Mutating an antibody Fv against an Aliikangiella Hpt domain protein

The starting design is an antibody Fv that sits on a mostly helical patch near the N-terminus of its target, an Hpt domain-containing protein from Aliikangiella. All structures and outcomes here are computed rather than measured, so real binding may differ.

Target sequence: MSELLDEQVVNELKDIMGDDLGVLMETFITDSHDKINELESIIYGADNDAIRRLAHSLKGSSKNIGANQLADKCERLEHDARNEKLGDRQAYFDAICESFDLTKTGIEGLLQS

Starting Fv: VH: QVQLVQSGAEVKKPGSSVKVSCKASGGTISSSGFSWVRQAPGQGLEWMGWILTKSGVTNYAQKFQGRVIITADESSNTAYMELNSLKSEDTAVYYCAKIYRNDDDDDDSSSKGALDIWGQGTMVTVSS VL: DIVLTQTPLSLPVSLGDQASISCRSSQSVVFSSGINALHWYLQKPGQSPKLLIYKVSNRFSGVPDRFSGSGSGTDFTLKISRVEAEDLGVYFCSQLDYTLTLTFGAGTKLELK

Predicted starting complex, target first:
């Protein structure tokens, strides 16, 4: 599904990485999993700037591999943390986790072809 | 053969911005990735970021996050690098460079980020 | 970020000498093909850099066979079998990592004694 991974981005990344696109994608999965674990530990805390920085980081890495839906979820969290208007914190976290799981599915499908 | 021609030298005041252009000729930028690399006087090469020209996806060196914007315009066959909030230490020659793809290798045309075609460089001087 | 350490920083030679330049990476970045994304450039005085060697040992088109690259893991070498006047200048190594971040070494100036 094009919503999981942007095909134009993936094709352009393949021009750079060739057969090693899988290494790039596995690195993304590992790093993102670590960032999501950190987000879980801070999402209910008072440090909105720490939340903002983490969301910004995950947004950037998601965009780099064409994971636009995940990037959009991170952007919303980043925006609301920056403006000190975080609402339902569990909802932000759940949306990011769901989108990350879908992104992993998209990566698995990409690497099987 | 692709050639990269950059915009001319600029003198800027601290706190201002500069936008350097890089026009491709003899080919199109639409199927290429481009890096921007700078070199302060008497110093080495410093990678700033790259762009994938069709999607517009960028990756910036951490040092330049928040200050650099790299874009590409397929209709004008031109890539751009904008650096904001200039400081005296931003005085450097700024290069655009094309990511090499070895089209003669059907099995692995990827160079893994090697830069084969470089523009002539644009001197940006930041002084009060 | 990866740090590339080049040695020596200055290499005085006579024409016809063999020259050897080292590049050491702070991290081993090996792609699934067994290849390091380690590249060499020459910058002659007043000129833009030019690609010499890509992916450790592949000579770029038009590069004379007196240039050779070797190495693996964290240790890489550029050799020039017989230095000619046109070879004088500054040599840079660079490496692409798994996050598509490009790093340059500080350079080695090849100059006449």
């Amino acid at each position: 599904m094009s919503e999981l991974l942007d095909e134009q981005v993936v094709n352009e990344l393949k021009d750079i990485m060739g057969d090693d696109l899988g290494v790039l994608m596995e690195t993304f999965i590992t790093d993102s999993h670590d960032k999501i674990n950190e987000l879980e530990s801070i999402i209910y805390g008072a440090d909105n700037d720490a939340i903002r920085r983490l969301a910004h980081s995950l947004k950037g890495s998601s965009k780099n591999i064409g994971a636009n839906q995940l990037a959009d979820k991170c952007e919303r969290l980043e925006h609301d943390a920056r403006n000190e208007k975080l609402g339902d914190r569990q909802a932000y976290f759940d949306a990011i986790c769901e989108s990350f799981d879908l992104t992993k599915t998209g990566i698995e499908g990409l690497l099987q072809s | 053969q692709v050639q990269l021609v950059q915009s001319g030298a600029e003198v800027k005041k601290p706190g201002s911005s500069v936008k350097v252009s890089c026009k491709a000729s003899g080919g199109t930028i639409s199927s290429s990735g481009f890096s921007w690399v700078r070199q302060a006087p008497g110093q080495g090469l410093e990678w700033m970021g790259w762009i994938l020209t069709k999607s517009g996806v960028t990756n910036y060196a951490q040092k330049f996050q928040g200050r650099v914007i790299i874009t590409a315009d397929e209709s004008s066959n031109t890539a751009y690098m904008e650096l904001n909030s200039l400081k005296s230490e931003d005085t450097a020659v700024y290069y655009c460079a094309k990511i090499y793809r070895n089209d003669d290798d059907d099995d692995d045309s990827s160079s893994k980020g090697a830069l084969d075609i470089w523009g002539q460089g644009t001197m940006v001087t930041v002084s009060s | 970020d990866i740090v590339l350490t080049q040695t020596p920083l200055s290499l005085p030679v006579s024409l016809g000498d063999q020259a050897s330049i080292s590049c050491r990476s702070s991290q081993s970045v090996v792609f699934s093909s067994g290849i390091n994304a380690l590249h060499w450039y020459l910058q002659k005085p007043g000129q833009s850099p030019k690609l010499l060697i890509y992916k450790v040992s592949n000579r770029f088109s038009g590069v004379p066979d007196r240039f050779s690259g070797s190495g693996s893991g964290t240790d890489f070498t550029l050799k020039i079998s017989r230095v000619e006047a046109e070879d004088l200048g500054v040599y840079f190594c660079s490496q692409l990592d798994y996050t598509l971040t490009l790093t340059f070494g500080a350079g080695t100036k090849l100059e006449l004694k």

Numbering runs sequentially along each chain, without an antibody numbering scheme. Binder residues are marked VH or VL, and all others belong to the target.

In CDR-H2, VH Thr53, Lys54 and Ser55 hydrogen-bond to Glu12, while VH Leu52 rests against Leu13 and Ile16. In CDR-H3, VH Arg101 and Lys112 form salt bridges with Asp15 and Asp20. VL Phe31, Tyr98 and Leu100 together cover Met17, Asp20, Val23, Leu24 and Thr27. Each mutant is made from the running best and compared with it.

1. What do VH Thr58 to Ile and VL Ser33 to Thr do to complex formation? Prediction: they leave it essentially unaffected. VH residue 58 only grazes Asn64 as either Thr or Ile, and VL residue 33 gives up a faint contact with Asp20. Both lie at the rim, where little seems to be at stake. The starting design remains the running best.

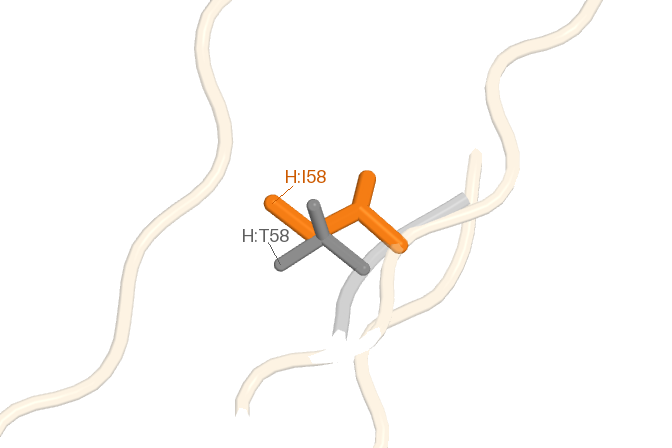
VH Thr58 to Ile, with the old side chain gray and the new one orange; target residues, blue in these close-ups, are too distant to be drawn here. In every panel, a dashed line is a polar contact in that particular model; the text counts only contacts that most of the models share.

2. Do VH Asn102 to Asp and VH Ser110 to Ala strengthen, weaken or preserve binding? Prediction: they preserve it. VH residue 102 has no stable contact in either form. VH Ala110 still lies against Met17 but loses the serine's hydrogen bond to the Ile16 backbone, while VL Ser33 gains bonds to Asp20. The lost bond may be dispensable or simply offset. Neither mutation is kept.

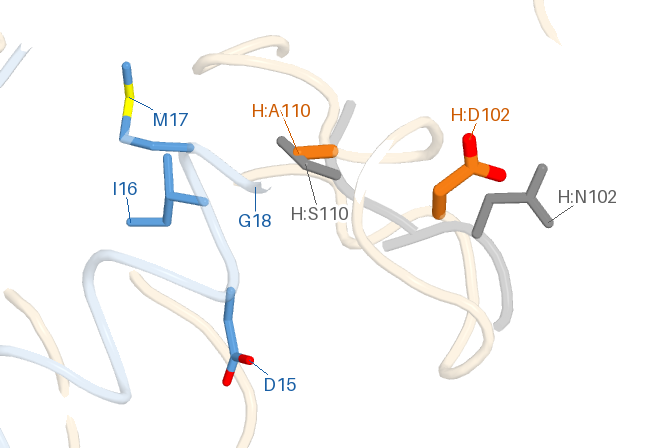
VH Ser110 to Ala and VH Asn102 to Asp, with target Asp15, Ile16, Met17 and Gly18.

3. Is VH Asp108 to Tyr deleterious to binding? Prediction: no, it is neutral. The aspartate only brushes Gly18, and the tyrosine finds no lasting partner, although VL Ser33 again picks up bonds to Asp20. An aromatic ring probably offers little without a surface to lie on. The running best is unchanged.

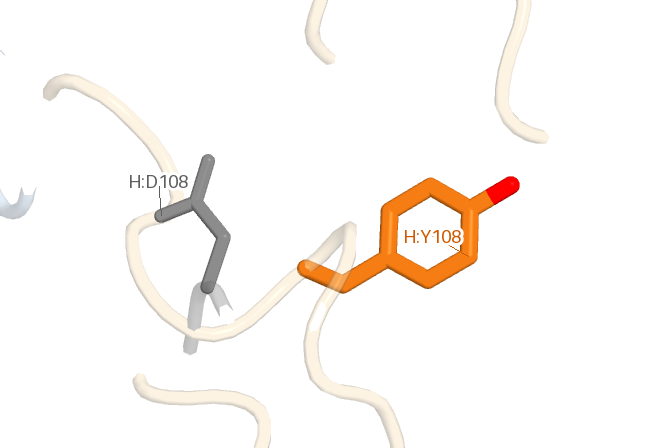
VH Asp108 to Tyr, with the old binder overlaid on the new pose and no target residue near enough to draw.

4. Should VH Arg101 to Ser and VL Leu100 to His go into affinity maturation? Prediction: no, they seem to undermine binding severely. The mutant cannot be placed on the target with confidence, so its contacts are unknown. Serine cannot reproduce the salt bridge to Asp15, and histidine is a polar substitute for a leucine lying against Met17 and Leu24. Either or both could be responsible, and both are discarded.

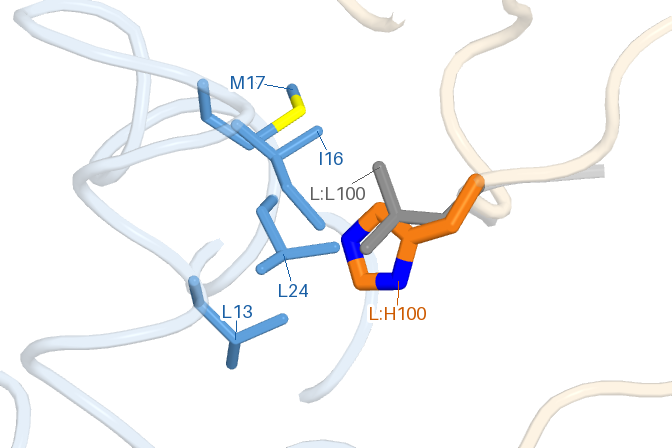
VL Leu100 to His, with target Leu13, Ile16, Met17 and Leu24.

5. Is VL Ser32 to Met an upgrade? Prediction: no, more of a sidegrade. The backbone hydrogen bond to Asp20 survives, while the hydroxyl's bond to that residue is exchanged for nonpolar contact with Val23. The trade appears roughly even, and the serine stays.

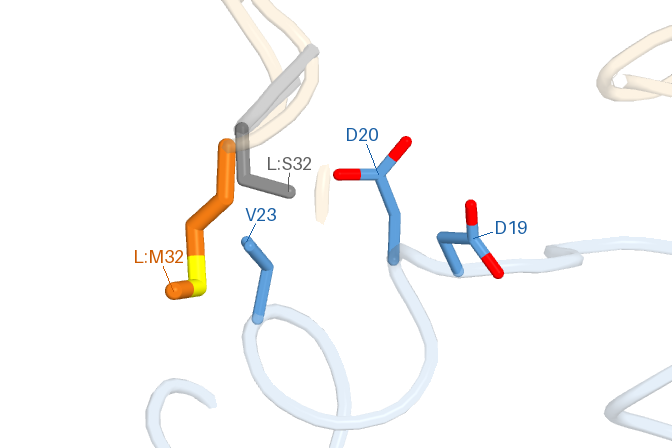
VL Ser32 to Met, with target Asp19, Asp20 and Val23.

6. How do VH Ser55 to Leu and VH Val57 to Thr affect complex formation? Prediction: it is disfavoured. VH Leu55 touches Gln8, Val9 and Glu12, but has no hydroxyl to offer Glu12. VH Thr57 does bond to Glu12, yet gives up the valine's contacts with Val9 and Asn64. VH Thr53 also loses its backbone bond to Glu12. The pair may disturb the way the loop cradles this glutamate, and it is not kept.

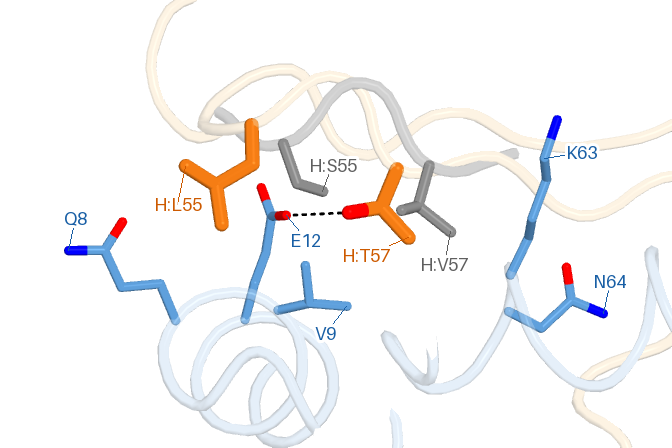
VH Ser55 to Leu and VH Val57 to Thr, with target Gln8, Val9, Glu12, Lys63 and Asn64.

7. Do VL Phe31 to Tyr and VL Tyr98 to Ser make binding stronger, weaker or much the same? Prediction: stronger. VL Phe31 lay against Met17 and Asp20, whereas the tyrosine merely skims Val23. VL Ser98 loses the old ring's contact with Val23 but hydrogen-bonds to Thr27, a natural partner for a small hydroxyl. That bond may help, though the contacts do not fully explain the gain and neither mutation is tested alone. This mutant becomes the running best.

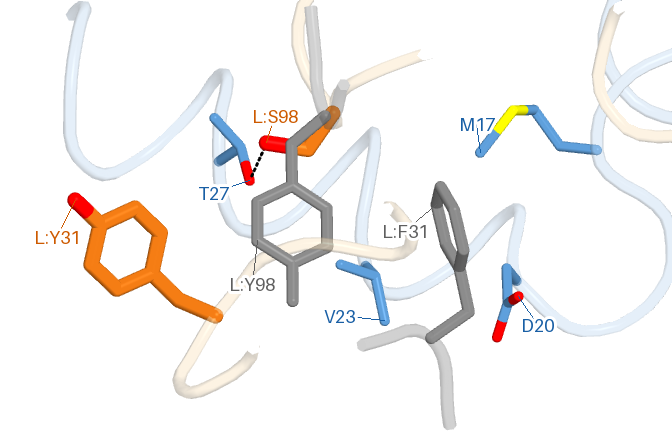
VL Tyr98 to Ser and VL Phe31 to Tyr, with target Met17, Asp20, Val23 and Thr27.

8. Does VH Arg101 to Lys harm binding? Prediction: no, it is neutral. Lysine lies against Asp15 and forms a salt bridge with it, just as arginine does. Either long, positive side chain seems to serve. The arginine is retained.

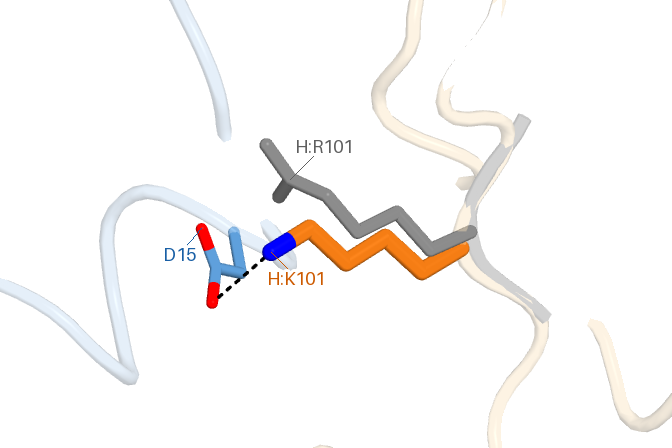
VH Arg101 to Lys, with target Asp15.

9. Should VH Gly113 to Phe and VL Tyr31 to Asp be taken into affinity maturation? Prediction: yes, they seem to boost binding. Where glycine hardly reached Ile16, VH Phe113 presses against both Ile16 and Met17. VL Asp31 makes no persistent contact. The pose shifts, VH Ser111 gains a backbone-to-backbone hydrogen bond with Ile16, and VL Ser98 loses its hold on Thr27. Covering hydrophobic surface with the ring is a plausible cause, although the mutations are not separated. Both enter the running best.

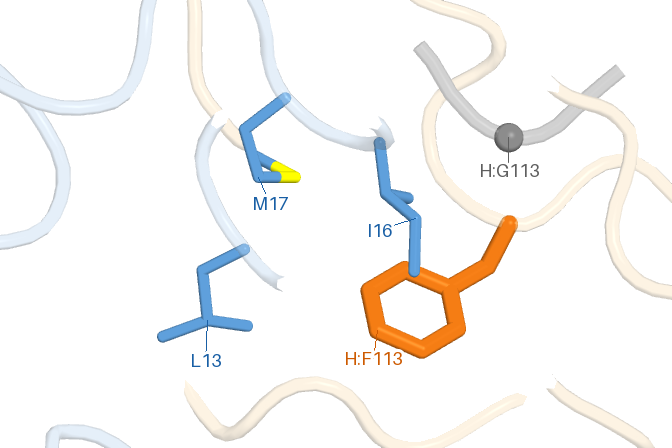
VH Gly113 to Phe, with target Leu13, Ile16 and Met17.

10. Is VH Lys112 to Asp an upgrade? Prediction: yes, an upgrade. This is surprising, because a salt bridge to Asp20 gives way to two negative charges close together. However, the backbone bond to Ile16 holds, VL Lys55 takes over the salt bridge, VL Ile35 settles against Asp20, and VH Phe113 now reaches Leu13. The shorter side chain may let its neighbours close in, outweighing the repulsion. The mutation joins the running best.

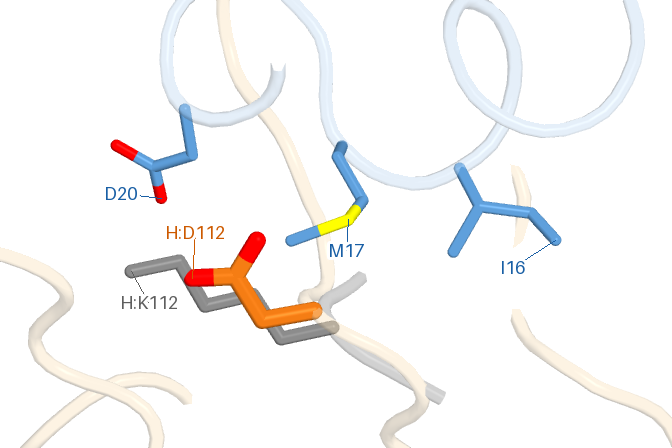
VH Lys112 to Asp, with target Ile16, Met17 and Asp20.

11. What happens to complex formation with VH Asp112 to Leu and VH Phe113 to Met? Prediction: it is strongly disfavoured. VH Leu112 still touches Asp20, but VH Met113 keeps none of the ring's contacts with Leu13, Ile16 and Met17. The pose moves, the backbone bonds from VH residues 111 and 112 to Ile16 disappear, and VL Asp31 ends up near the like-charged Asp20. Hydrophobic character alone appears insufficient at these two positions. Neither mutation is kept.

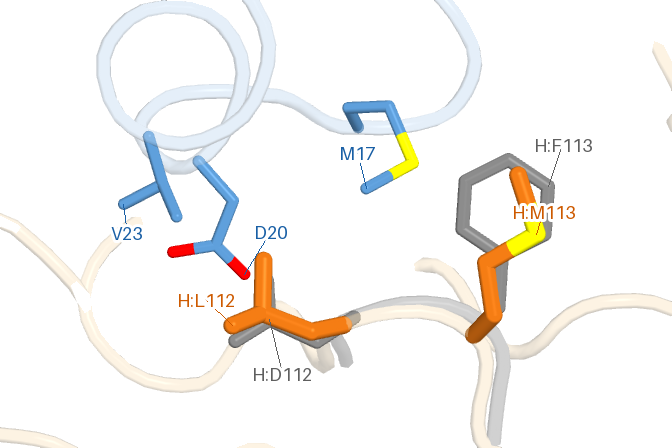
VH Asp112 to Leu and VH Phe113 to Met, with the old binder overlaid on the new pose and target Met17, Asp20 and Val23.

12. Do VH Asn59 to Tyr and VL Ser98 to Gly strengthen, weaken or preserve binding? Prediction: they weaken it greatly. VH Tyr59 turns a glancing contact with Asn64 into close packing and a hydrogen bond to its backbone, but VL Thr99 loses its own bond to Asn64. VL Gly98, like the serine, only brushes Leu24 and Thr27, and VL Ile35 leaves Leu24. The tyrosine might displace CDR-L3, or the glycine might loosen it. The running best stands.

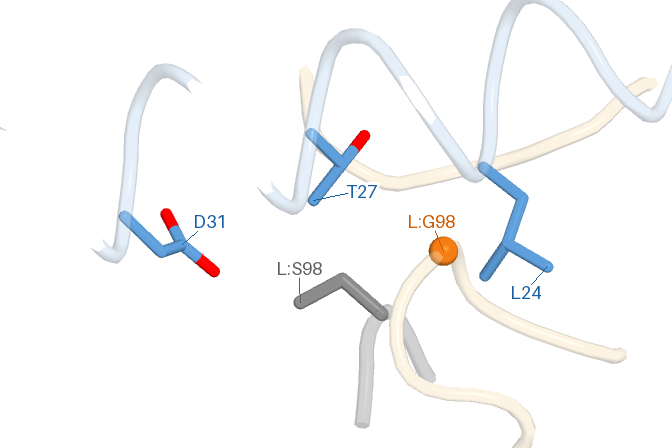
VL Ser98 to Gly, with target Leu24, Thr27 and Asp31.

13. Is VH Asp112 to Tyr deleterious to binding? Prediction: yes, severely. Tyrosine removes the charge repulsion, touches Met17 and hydrogen-bonds to Asp20, but the backbone bond to Ile16 is lost. So are the VL Lys55 salt bridge and the contacts of VL Ile35 with Asp20 and VH Phe113 with Leu13, the very ones that arrived with the aspartate. This suggests that bulk here obstructs the neighbours. The aspartate stays.

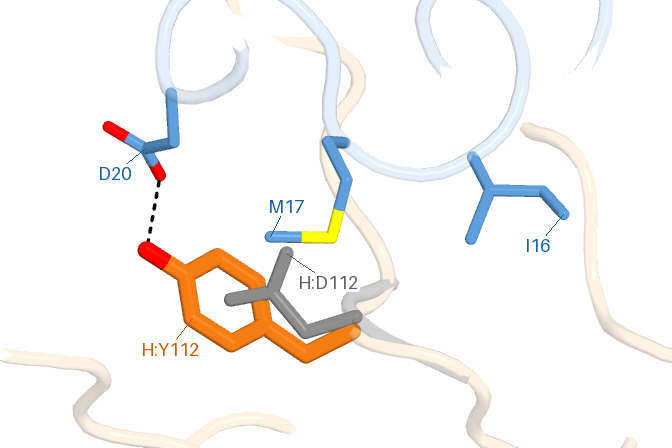
VH Asp112 to Tyr, with target Ile16, Met17 and Asp20.

14. Does VH Thr53 to Ile belong in affinity maturation? Prediction: it is optional, as binding seems unaffected. This position bonds to Glu12 through its backbone, which isoleucine does equally well. The side chain appears to matter little, and the threonine is retained.

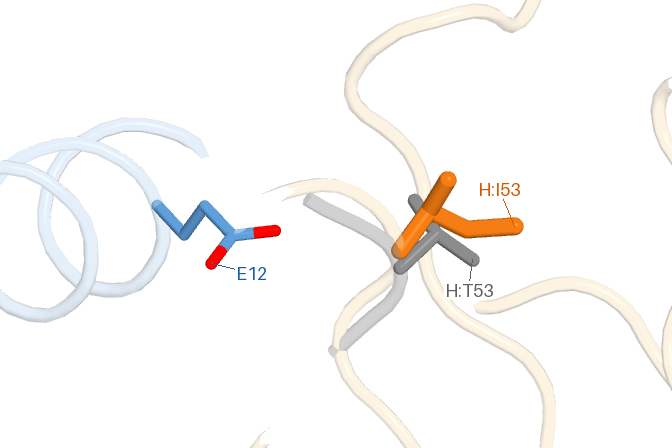
VH Thr53 to Ile, with target Glu12.

15. Are VH Lys54 to Asn and VH Phe113 to Ala an upgrade? Prediction: no, a steep downgrade. VH Asn54 keeps the lysine's contacts with Gln8 and Glu12 and adds a backbone bond to Gln8. VH Ala113 scarcely reaches Ile16 and leaves Leu13 and Met17, while the VL Lys55 salt bridge also breaks. Losing the ring is the likelier cause, though it is not tested alone. Neither mutation is kept.

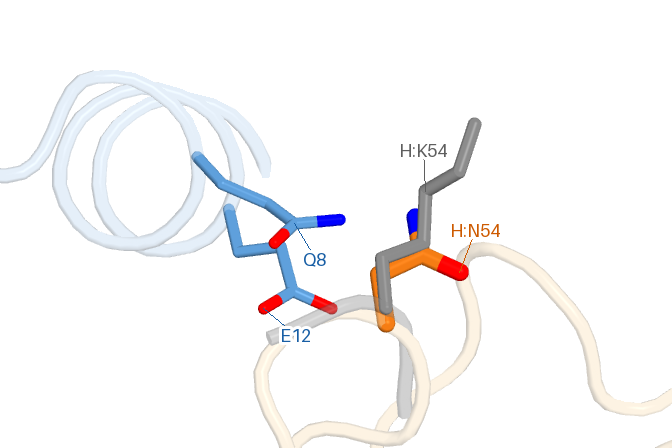
VH Lys54 to Asn, with target Gln8 and Glu12.

The best design overall is mutant 10, which carries VH Lys112 to Asp, VH Gly113 to Phe, VL Phe31 to Asp and VL Tyr98 to Ser. It is predicted to bind far better than the starting design, and its interface is modelled with confidence.

Final Fv: VH: QVQLVQSGAEVKKPGSSVKVSCKASGGTISSSGFSWVRQAPGQGLEWMGWILTKSGVTNYAQKFQGRVIITADESSNTAYMELNSLKSEDTAVYYCAKIYRNDDDDDDSSSDFALDIWGQGTMVTVSS VL: DIVLTQTPLSLPVSLGDQASISCRSSQSVVDSSGINALHWYLQKPGQSPKLLIYKVSNRFSGVPDRFSGSGSGTDFTLKISRVEAEDLGVYFCSQLDSTLTLTFGAGTKLELK

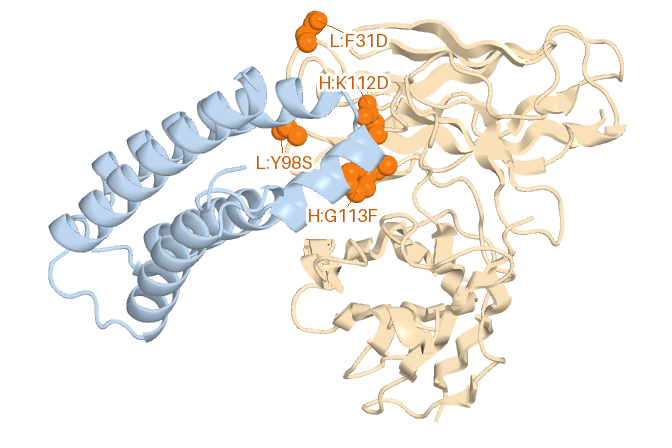
The whole final complex, with the target pale blue, the binder pale orange and side chains that differ from the start as orange spheres.

The predictions favour a binder that covers the hydrophobic patch of Leu13, Ile16, Met17 and Leu24, with an aromatic ring at VH 113 and aliphatic side chains at VH 52, VH 99, VL 35 and VL 100. Around this patch, they favour engaging the acidic residues: Glu12 with the CDR-H2 backbone and a small hydroxyl at VH 55, Asp15 with Arg or Lys at VH 101, and Asp20 with VL Lys55. At VH 112, the short aspartate does best of those tried, with the backbone there and at VH 111 bonded to Ile16.

The predictions argue against bulk at VH 112 and, less certainly because the mutations came in pairs, against replacing VH Phe113 or VL Leu100, removing the charge at VH 101, or disturbing the contacts around Glu12 and Asn64. A new contact seems worthwhile only if the neighbouring residues can keep theirs.